The target was a bacterial PorV/PorQ family protein.

Target sequence: MLKKYILLLLLTLLVGTSVKDVYASGGQRNGTAGAQELLIPVGARGLALSGSYIAGLSGLETIFYNPAGLGAMHSSAEAMFSHMSYIADIGISYAAVAVKFEGFGAIAFNVKTMDFGDIPVTTVQNPEGTGSTFSPTYVTIGVTYSNALTDRVRVGVTANFISEKIMRTSASGTSFSAGVQYHGMAGVEGLQMGVVIKNFGPQMKFDGPDLLRYATDEEGLRGRQFYKIDAASFELPTQLELGLAYEKSFAEEFKGLFSASFSNNNFLNDEYKFGGEISYNNLFFVRGGYTYTKEGVDDKDEQLFGPTFGAGLVLNTGIDITVDYAYRAANYFDANHAITVKLGF

Starting minibinder: MEVVLLRRVRRSKNRQTYLFLYDGALPIFEVTRHPDGTLTVAVLWLSPGGPHEFEPLAERATREEVAAEIREEFADPDVFLRHILNFDRDD

The two are predicted to dock like this:
């Protein structure tokens, strides 16, 4: 018993020191990271919990948040499809499949797309448009492996292959994520911990015409330093996340889950994420969440996204069919809406 | 060099989204008109392989205050001002 508390303290201290190192680079918005679409959450359940989904839950829908969660998949196979109406008519689509192999673990494959819609091509001579359009499209393909190493420890790794294309400019890259989940922390059943490092890897390479880099001059005026053509590659948006989750049955019909996580980002402010879920007979779910961002140096309390809410329904008809919906409030822009359908075999 | 309006989407009679090409970047403006005639303006910057940056430019501000913020923030503000401050134009 004492050894478990000492190990927990040491793990907490270890994560805390790693967070400090990454935190030293956060809070600056200087525009040096590529593939920012990697940070956009997928799946309605995870969105409804405000991305606090680092520990506590299992199955296919966890691979974006913590790949270790796949190793506790209950079904022999799962498939999911999700669509989110993001801001400004941008669509996020996600599809994934996973298979569990006894004695080996689980493997998943996923595709995430970001679609900006059709945009008219304009020129200085034809400001109304030339009659053609272009469609920016970002695609990420992922492969995940996860295994339960012990009754209480799960691990997982993901490799992502990133393709971005807009007009004549294209970019590709590879990112990796690795995570651990620990069940029954401190001897308390239902208490779980998660740790994940997301989106580390080599710099993303660009091909095509001179790259546009956003920069602000010392006076804050945009456009004077808009073209900086000094790099063919950019760092990935690396995240370190630490999560806790607690699950408890209130009654035979009701189960509650609370999750919390801390996210340290190399190009964004630190985030504190919270989520709650109540289930009725494991068939009907209601969810809520919130993300708090510590104030940056230049911005005070302005956050783009606000509270999240969601609901889910499970239909057991020989296969398990789950339908989840989520809402995420946004400041100034239209809220996000996400729908997910998951099949369990 | 050039700043061009690529797309205007009327969200409601009092809210419009503007996508511009700004010297190779894609700023998205969200403009809300309030009943007292003031404006709220926010911008989301999109760049391929670059930063995704959110910036609230003005909150419940007069047309003159919005113009001042855009002139202070952008080196080439005129196209933004032409479209954003003329909220009711149909062209």
């Amino acid at each position: 018993m004492l050894k478990k508390y000492i190990l927990l303290l040491l793990l907490t201290l270890l994560v805390g020191t790693s967070v400090k190192d990454v935190y030293a680079s956060g809070g600056q918005r200087n525009g040096t990271a590529g593939a920012q679409e990697l940070l956009i959450p997928v799946g309605a359940r995870g969105l409804a919990l405000s991305g606090s989904y680092i520990a506590g839950l299992s199955g296919l829908e966890t691979i974006f948040y913590n790949p270790a969660g796949l190793g506790a998949m209950h079904s022999s196979a799962e498939a999911m499809f999700s669509h989110m109406s993001y801001i400004a008519d941008i669509g996020i689509s996600y599809a994934a499949v996973a298979v569990k192999f006894e004695g080996f673990g689980a493997i998943a494959f996923n595709v995430k797309t970001m679609d900006f819609g059709d945009i008219p091509v304009t020129t200085v001579q034809n400001p109304e448009g030339t009659g053609s359009t272009f469609s920016p499209t970002y695609v990420t393909i992922g492969v995940t492996y996860s295994n339960a190493l012990t009754d209480r420890v799960r691990v997982g790794v993901t490799a992502n292959f990133i393709s971005e294309k807009i007009m004549r400019t294209s970019a590709s890259g590879t990112s990796f994520s690795a995570g651990v989940q620990y069940h029954g922390m401190a001897g308390v059943e239902g208490l779980q911990m998660g740790v994940v490092i997301k989106n580390f890897g080599p710099q993303m390479k660009f091909d095509g015409p001179d790259l546009l880099r956003y920069a602000t001059d010392e006076e804050g005026l945009r456009g004077r330093q808009f073209y900086k053509i000094d790099a063919a590659s950019f760092e990935l948006p690396t995240q370190l996340e630490l999560g806790l989750a607690y699950e408890k049955s209130f009654a035979e019909e009701f189960k509650g889950l609370f999750s919390a996580s801390f996210s340290n980002n190399n190009f964004l402010n630190d985030e504190y994420k919270f989520g709650g879920e109540i289930s009725y007979n494991n068939l009907f779910f209601v969810r809520g969440g919130y993300t708090y961002t510590k104030e940056g140096v230049d911005d005070k309390d302005e956050q783009l996204f606000g509270p999240t809410f969601g609901a889910g329904l499970v239909l057991n008809t020989g296969i398990d069919i789950t339908v989840d919906y989520a809402y995420r409030a946004a400041n100034y822009f239209d809220a996000n809406h996400a729908i997910t359908v998951k099949l369990g075999f | 060099m050039e700043v061009v309006l690529l797309r205007r989407v009327r969200r409601s009679k009092n809210r419009q989204t503007y996508l511009f090409l700004y010297d190779g970047a894609l700023p998205i403006f969200e403009v809300t008109r309030h009943p007292d005639g003031t404006l709220t303006v926010a911008v989301l910057w999109l760049s391929p392989g670059g930063p995704h940056e959110f910036e609230p430019l003005a909150e419940r501000a007069t047309r003159e205050e919005v113009a001042a913020e855009i002139r202070e923030e952008f080196a080439d503000p005129d196209v933004f001002l032409r479209h954003i401050l003329n909220f009711d134009r149909d062209d």

All structures and binding effects described here were predicted by computation, not measured.

The first mutant carried phenylalanine in place of binder Glu73, a helix residue that grazed target Arg222. The edit was predicted to preserve affinity and was not kept. The ring rested against target Tyr214 and Arg224, apparently without net benefit.

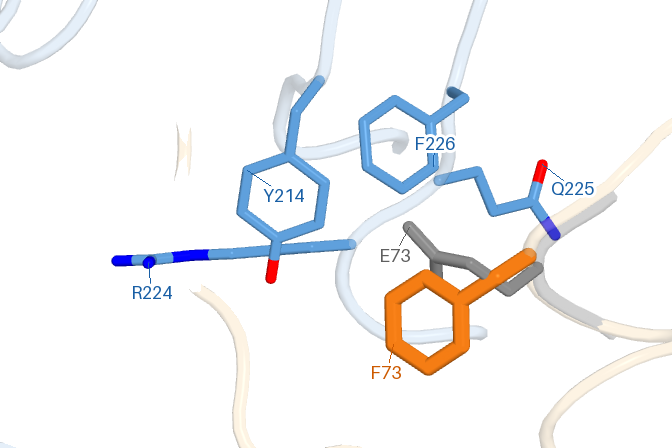
Phenylalanine (orange) in place of Glu73 (gray, overlaid from the earlier pose), with target Tyr214, Arg224 and Phe226 (blue). Each close-up shows one of several predicted models, with close polar atoms joined by dashes; the text counts only contacts that most of the models share.

Serine was tested in place of Gly24, a loop residue that brushed target Leu212. This mutant was modelled as binding about as well as the parent sequence, which was retained. Serine found no lasting contact, and the pose shifted.

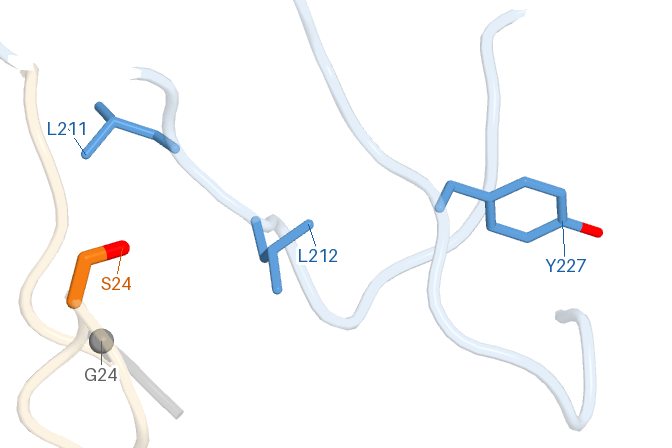
Serine in place of Gly24, with target Leu211, Leu212 and Tyr227.

Valine was introduced in place of Pro48, which lay in a loop against target Ile166. The binder was predicted to hold the target more tightly, and this mutant became the parent sequence. Valine also reached target Glu164, Thr169, Ser170 and Ala171, so broader packing probably helped in this background.

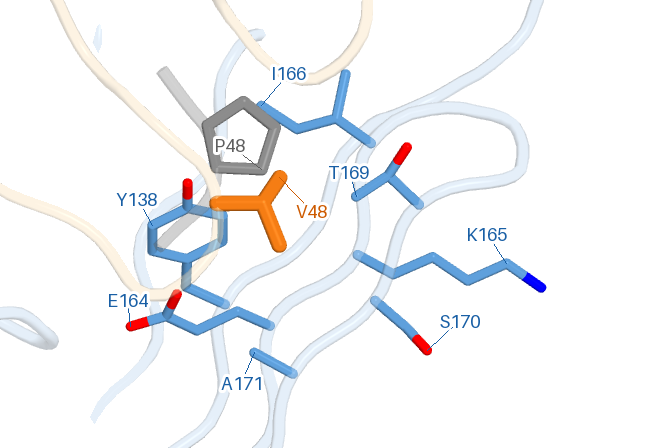
Valine in place of Pro48, with target Glu164, Ile166, Thr169, Ser170 and Ala171.

The next edit put asparagine in place of Glu30, a strand residue lying against target Tyr332 and Phe333. Compared with the parent sequence, the mutant showed a large loss of predicted affinity. Asparagine hydrogen-bonded to Tyr332 but left Phe333, and the binder adopted a different pose, suggesting that glutamate helped seat the strand.

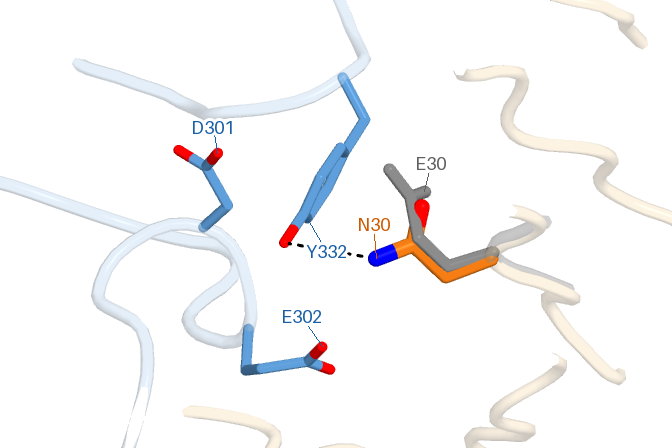
Asparagine in place of Glu30 (earlier pose overlaid), with target Asp301, Glu302 and Tyr332.

One mutant combined tyrosine in place of Leu21, arginine in place of Phe54 and valine in place of Glu59. Leu21 had touched target Met167, Phe54 had packed against target Leu304, Tyr332 and Phe333, and Glu59 had hydrogen-bonded to Tyr332. Computed binding decreased. Tyrosine added contacts with target Ile166 and Thr169, but arginine left the hydrophobic cluster and valine lost the hydrogen bond. Either loss could have contributed.

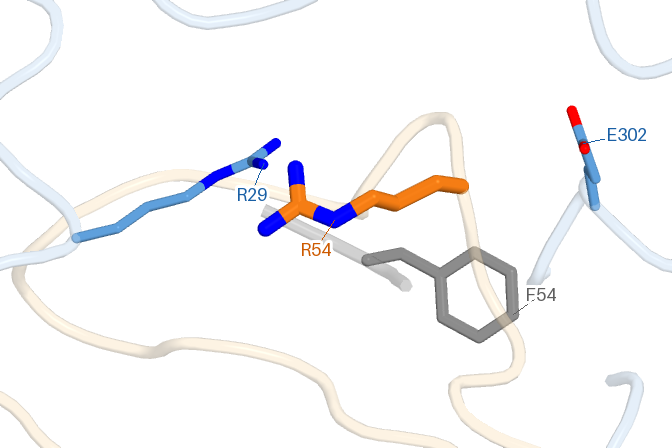
Arginine in place of Phe54 (earlier pose overlaid), with target Arg29 and Glu302.

Three strand edits followed: leucine in place of Arg7, valine in place of Ile28 and serine in place of Pro56. Arg7 had hydrogen-bonded to the target backbone at Ala88 and Phe116, Ile28 had touched Ala88, and Pro56 had met target Glu302 and Tyr332. The computed outcome was unfavorable for binding. Valine and serine still reached Ala88 and Tyr332, respectively, whereas leucine could not replace arginine's hydrogen bonds, a plausible but unisolated cause.

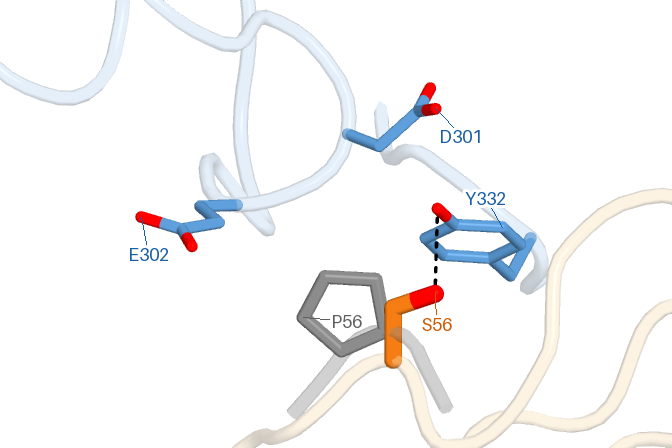
Serine in place of Pro56, with target Asp301, Glu302 and Tyr332.

Arginine was then tested alone in place of Pro56, beside target Glu302 and Tyr332. The edit was predicted to leave affinity about unchanged and was not kept. New salt bridges to target Asp299 and Glu302 may have been offset by the loss of binder Arg7's hydrogen bond to target Ala88.

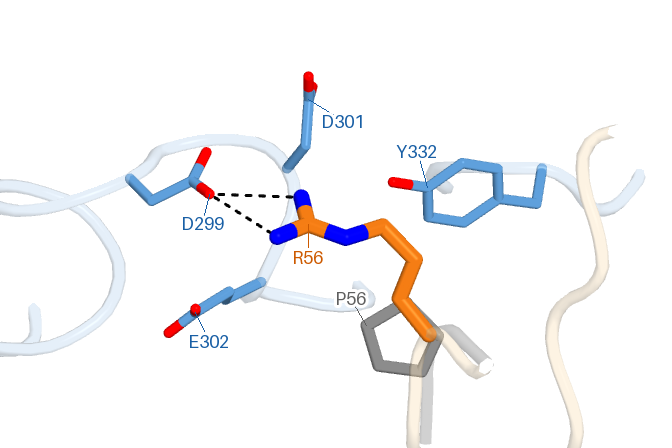
Arginine in place of Pro56, with target Asp299, Glu302 and Tyr332.

Another mutant carried aspartate in place of Met1, leucine in place of Val4 and proline in place of Val48. Met1 had no stable contact, Val4 grazed target Thr122, and Val48 occupied the patch around target Ile166. It was modelled as a better binder and became the parent sequence. Neither Asp1 nor Leu4 held a contact, but the pose shifted, and the restored proline covered valine's patch plus target Lys165. Binder Arg7 gained a salt bridge to target Asp89, binder Val9 packed there too, and binder Arg15 hydrogen-bonded to the backbone of target Phe333. The new seating may explain the gain, though no single edit could be credited.

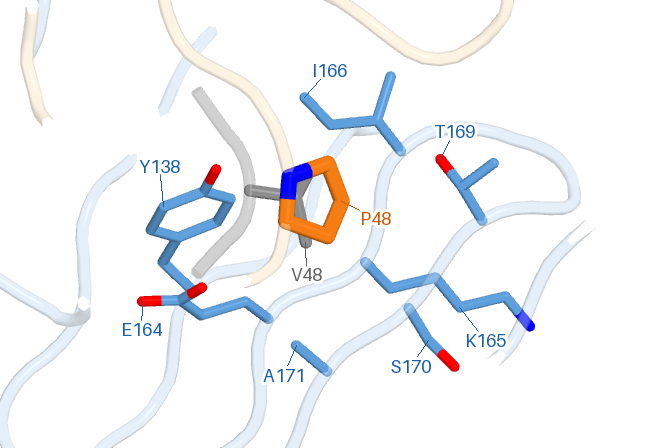
Proline in place of Val48, with target Glu164, Lys165, Ile166, Thr169, Ser170 and Ala171.

Leucine was tested in place of Ala42, a strand residue facing target Tyr332 and Phe333. The binder was predicted to hold the target far less tightly. Leucine touched the same rings, but the pose moved and binder Arg15 lost its hydrogen bond to Phe333. The larger side chain probably disturbed a close fit.

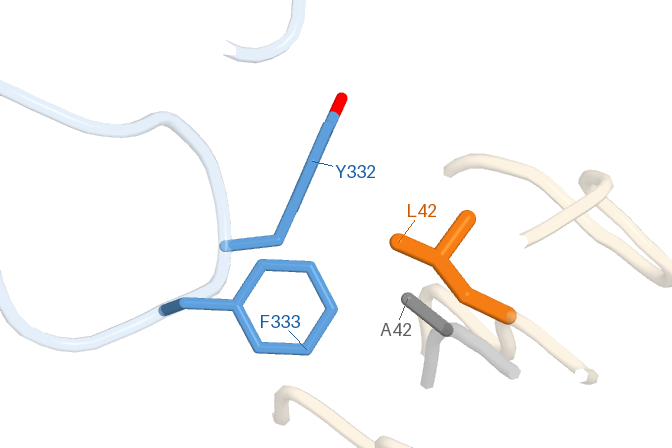
Leucine in place of Ala42, with target Tyr332 and Phe333.

Asparagine was introduced in place of Glu73, which now formed a salt bridge with target Arg222. Relative to the parent sequence, predicted affinity fell sharply. The neutral amide only skimmed target Arg224, Gln225 and Phe226, and binder Arg7 and Val9 left target Asp89. The charge pair may have anchored the pose.

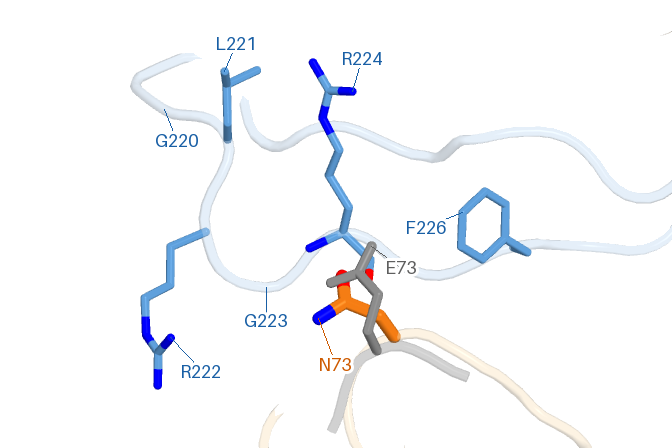
Asparagine in place of Glu73, with target Arg222, Arg224 and Phe226.

The next edit put methionine in place of Leu44, a strand residue packed against target Ile87 and Ala88. The computed change in binding was a decrease. Methionine kept only Ile87, and binder Arg7 and Val9 again left target Asp89. Branched leucine seemed to fit this nonpolar surface better than a flexible, linear chain.

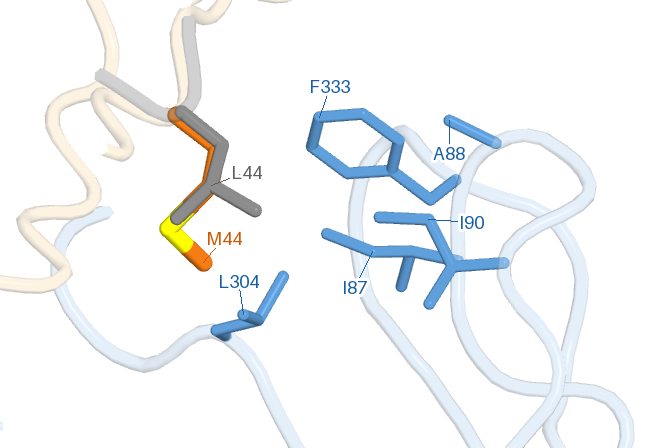
Methionine in place of Leu44, with target Ile87, Ala88 and Ile90.

Phenylalanine in place of Glu73, the partner of target Arg222, was tested again in the current parent sequence. The computed outcome was strongly unfavorable. The ring settled against target Phe226 and the pose shifted. This edit had been neutral when glutamate merely grazed Arg222, so its cost probably depended on there being a salt bridge to lose.

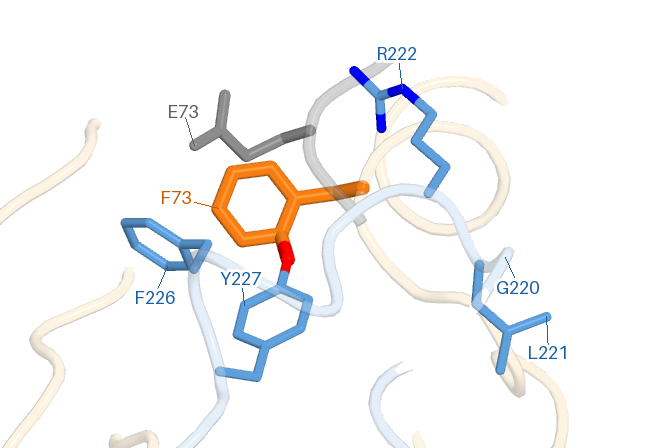
Phenylalanine in place of Glu73, with target Arg222, Phe226 and Tyr227.

A further mutant combined methionine in place of Glu72, leucine in place of Phe74 and threonine in place of Asp76. Of these residues, near the helix end, only Phe74 had even grazed the target, at Leu221. The set was predicted to lower affinity. Met72 gained a backbone hydrogen bond to target Gly223, yet binder Arg7 and Val9 left target Asp89. The local contacts did not explain the decline.

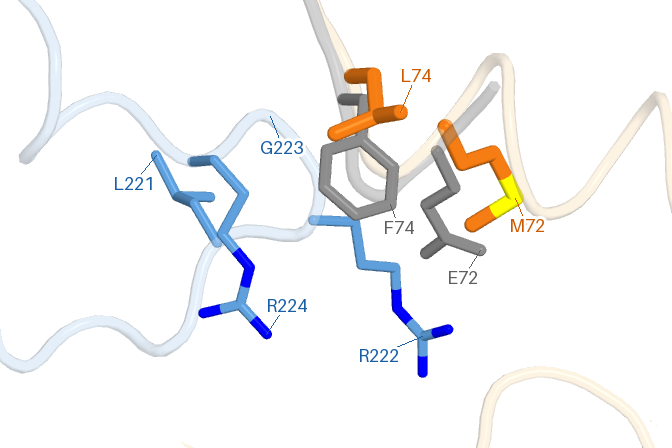
Leucine in place of Phe74 and methionine in place of Glu72, with target Leu221, Arg222, Gly223 and Arg224.

Tyrosine in place of Asp1 was combined with lysine in place of Arg15 and serine in place of Glu73. Asp1 had no stable partner, Arg15 engaged target Phe333 and Asp334, and Glu73 paired with target Arg222. The mutant was modelled as a far worse binder than the parent sequence. Lysine hydrogen-bonded to the backbone of target Tyr332 instead, while tyrosine and serine made only glancing contacts. Losing the salt bridges to Asp334 and Arg222 probably contributed.

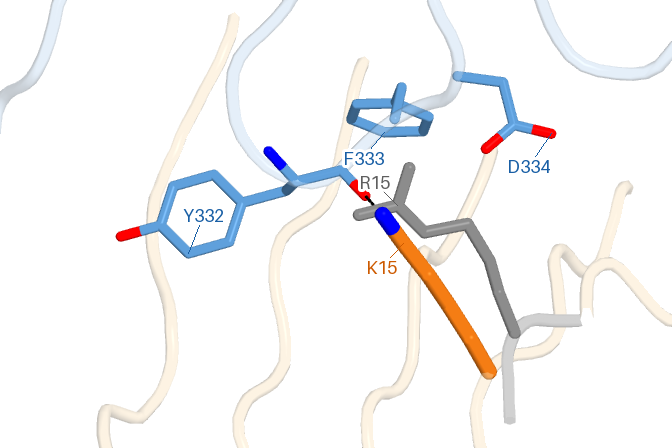
Lysine in place of Arg15, with target Tyr332, Phe333 and Asp334.

The next mutant carried serine in place of Thr17, valine in place of Pro48 and isoleucine in place of His52. Thr17 had touched target Ala88 and Asp89, Pro48 the patch around target Ile166, and His52 target Gln36, Glu37 and Met114. The binder was predicted to hold less tightly. Serine lost contact, valine missed target Lys165, and isoleucine kept histidine's packing but not its hydrogen bonds to Glu37. Since valine had helped earlier, the other edits or the changed background may have been responsible.

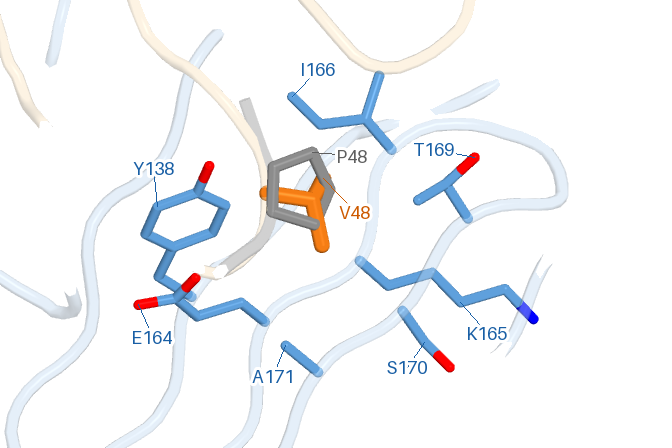
Valine in place of Pro48, with target Glu164, Lys165, Ile166, Thr169, Ser170 and Ala171.

Isoleucine was introduced in place of each of Val9, Glu30 and Asp76. Val9 had touched target Asp89, Glu30 lay against target Phe333 near the like-charged Asp334, and Asp76 had no stable contact. Compared with the parent sequence, the mutant showed a large loss of predicted affinity. Ile30 kept Phe333, but the pose shifted and binder residues 7, 9 and 11 lost contacts with Asp89. These losses apparently outweighed any relief of charge repulsion.

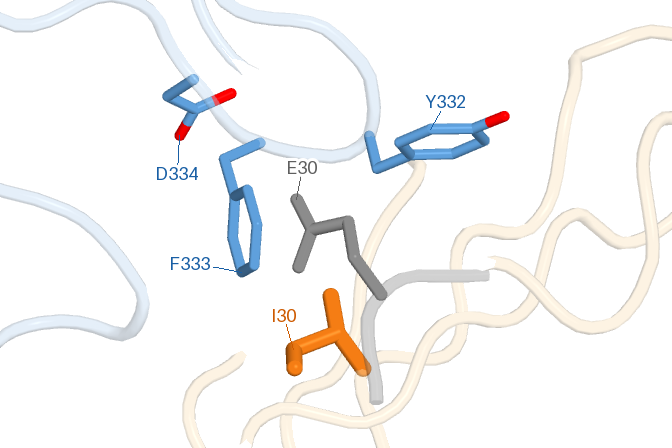
Isoleucine in place of Glu30, with target Tyr332, Phe333 and Asp334.

Glutamate in place of Leu46 was combined with threonine in place of Phe74 and leucine in place of Asp76. Leu46 had packed against target Phe116, Phe74 grazed target Leu221, and Asp76 had no stable partner. Computed binding decreased sharply. None of the new residues held a contact, and the pose moved. A charge facing nonpolar Phe116 was a likely cause, although it was not tested alone.

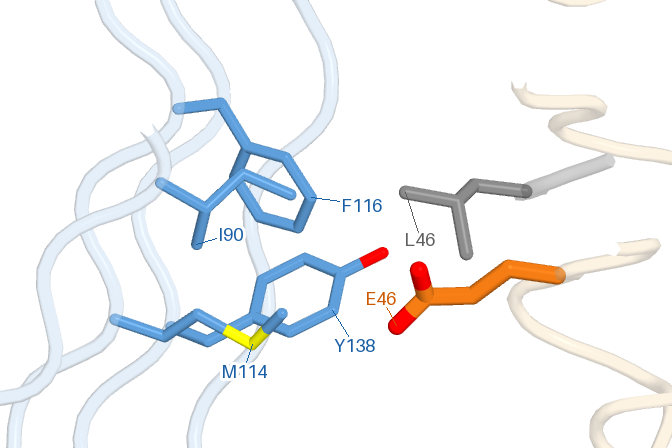
Glutamate in place of Leu46, with target Ile90, Met114, Phe116 and Tyr138.

The best design was predicted to bind far better than the start, with a confidently modelled interface. Because position 48 had returned to proline, it differed only by Asp1 and Leu4, whose effect was presumably indirect.

Final sequence: DEVLLLRRVRRSKNRQTYLFLYDGALPIFEVTRHPDGTLTVAVLWLSPGGPHEFEPLAERATREEVAAEIREEFADPDVFLRHILNFDRDD

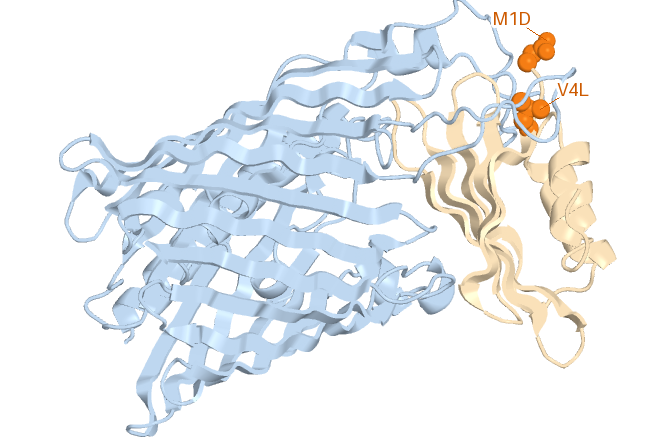
The final complex, with the target pale blue, the binder pale orange and side chains differing from the start as orange spheres.

Overall, the predictions favored closely fitted nonpolar side chains on the binder's strands: leucine at 44 against target Ile87 and Ala88, a small alanine at 42 against target Tyr332 and Phe333, and, judging from combined edits, Phe54 beside those rings and Leu46 against target Phe116. Proline or valine at binder position 48 covered the patch around target Ile166, depending on background.

Among polar residues, they favored binder Glu73 opposite target Arg222, and binder Glu30 despite the nearby target Asp334. Less directly, they supported binder arginines at 7, 11 and 15 facing target Asp89 and Asp334, and binder His52 hydrogen-bonded to target Glu37. They argued against added bulk at 42, methionine at 44, asparagine at 30, an uncharged residue at 73 once its salt bridge had formed, and probably charge at 46 or 54.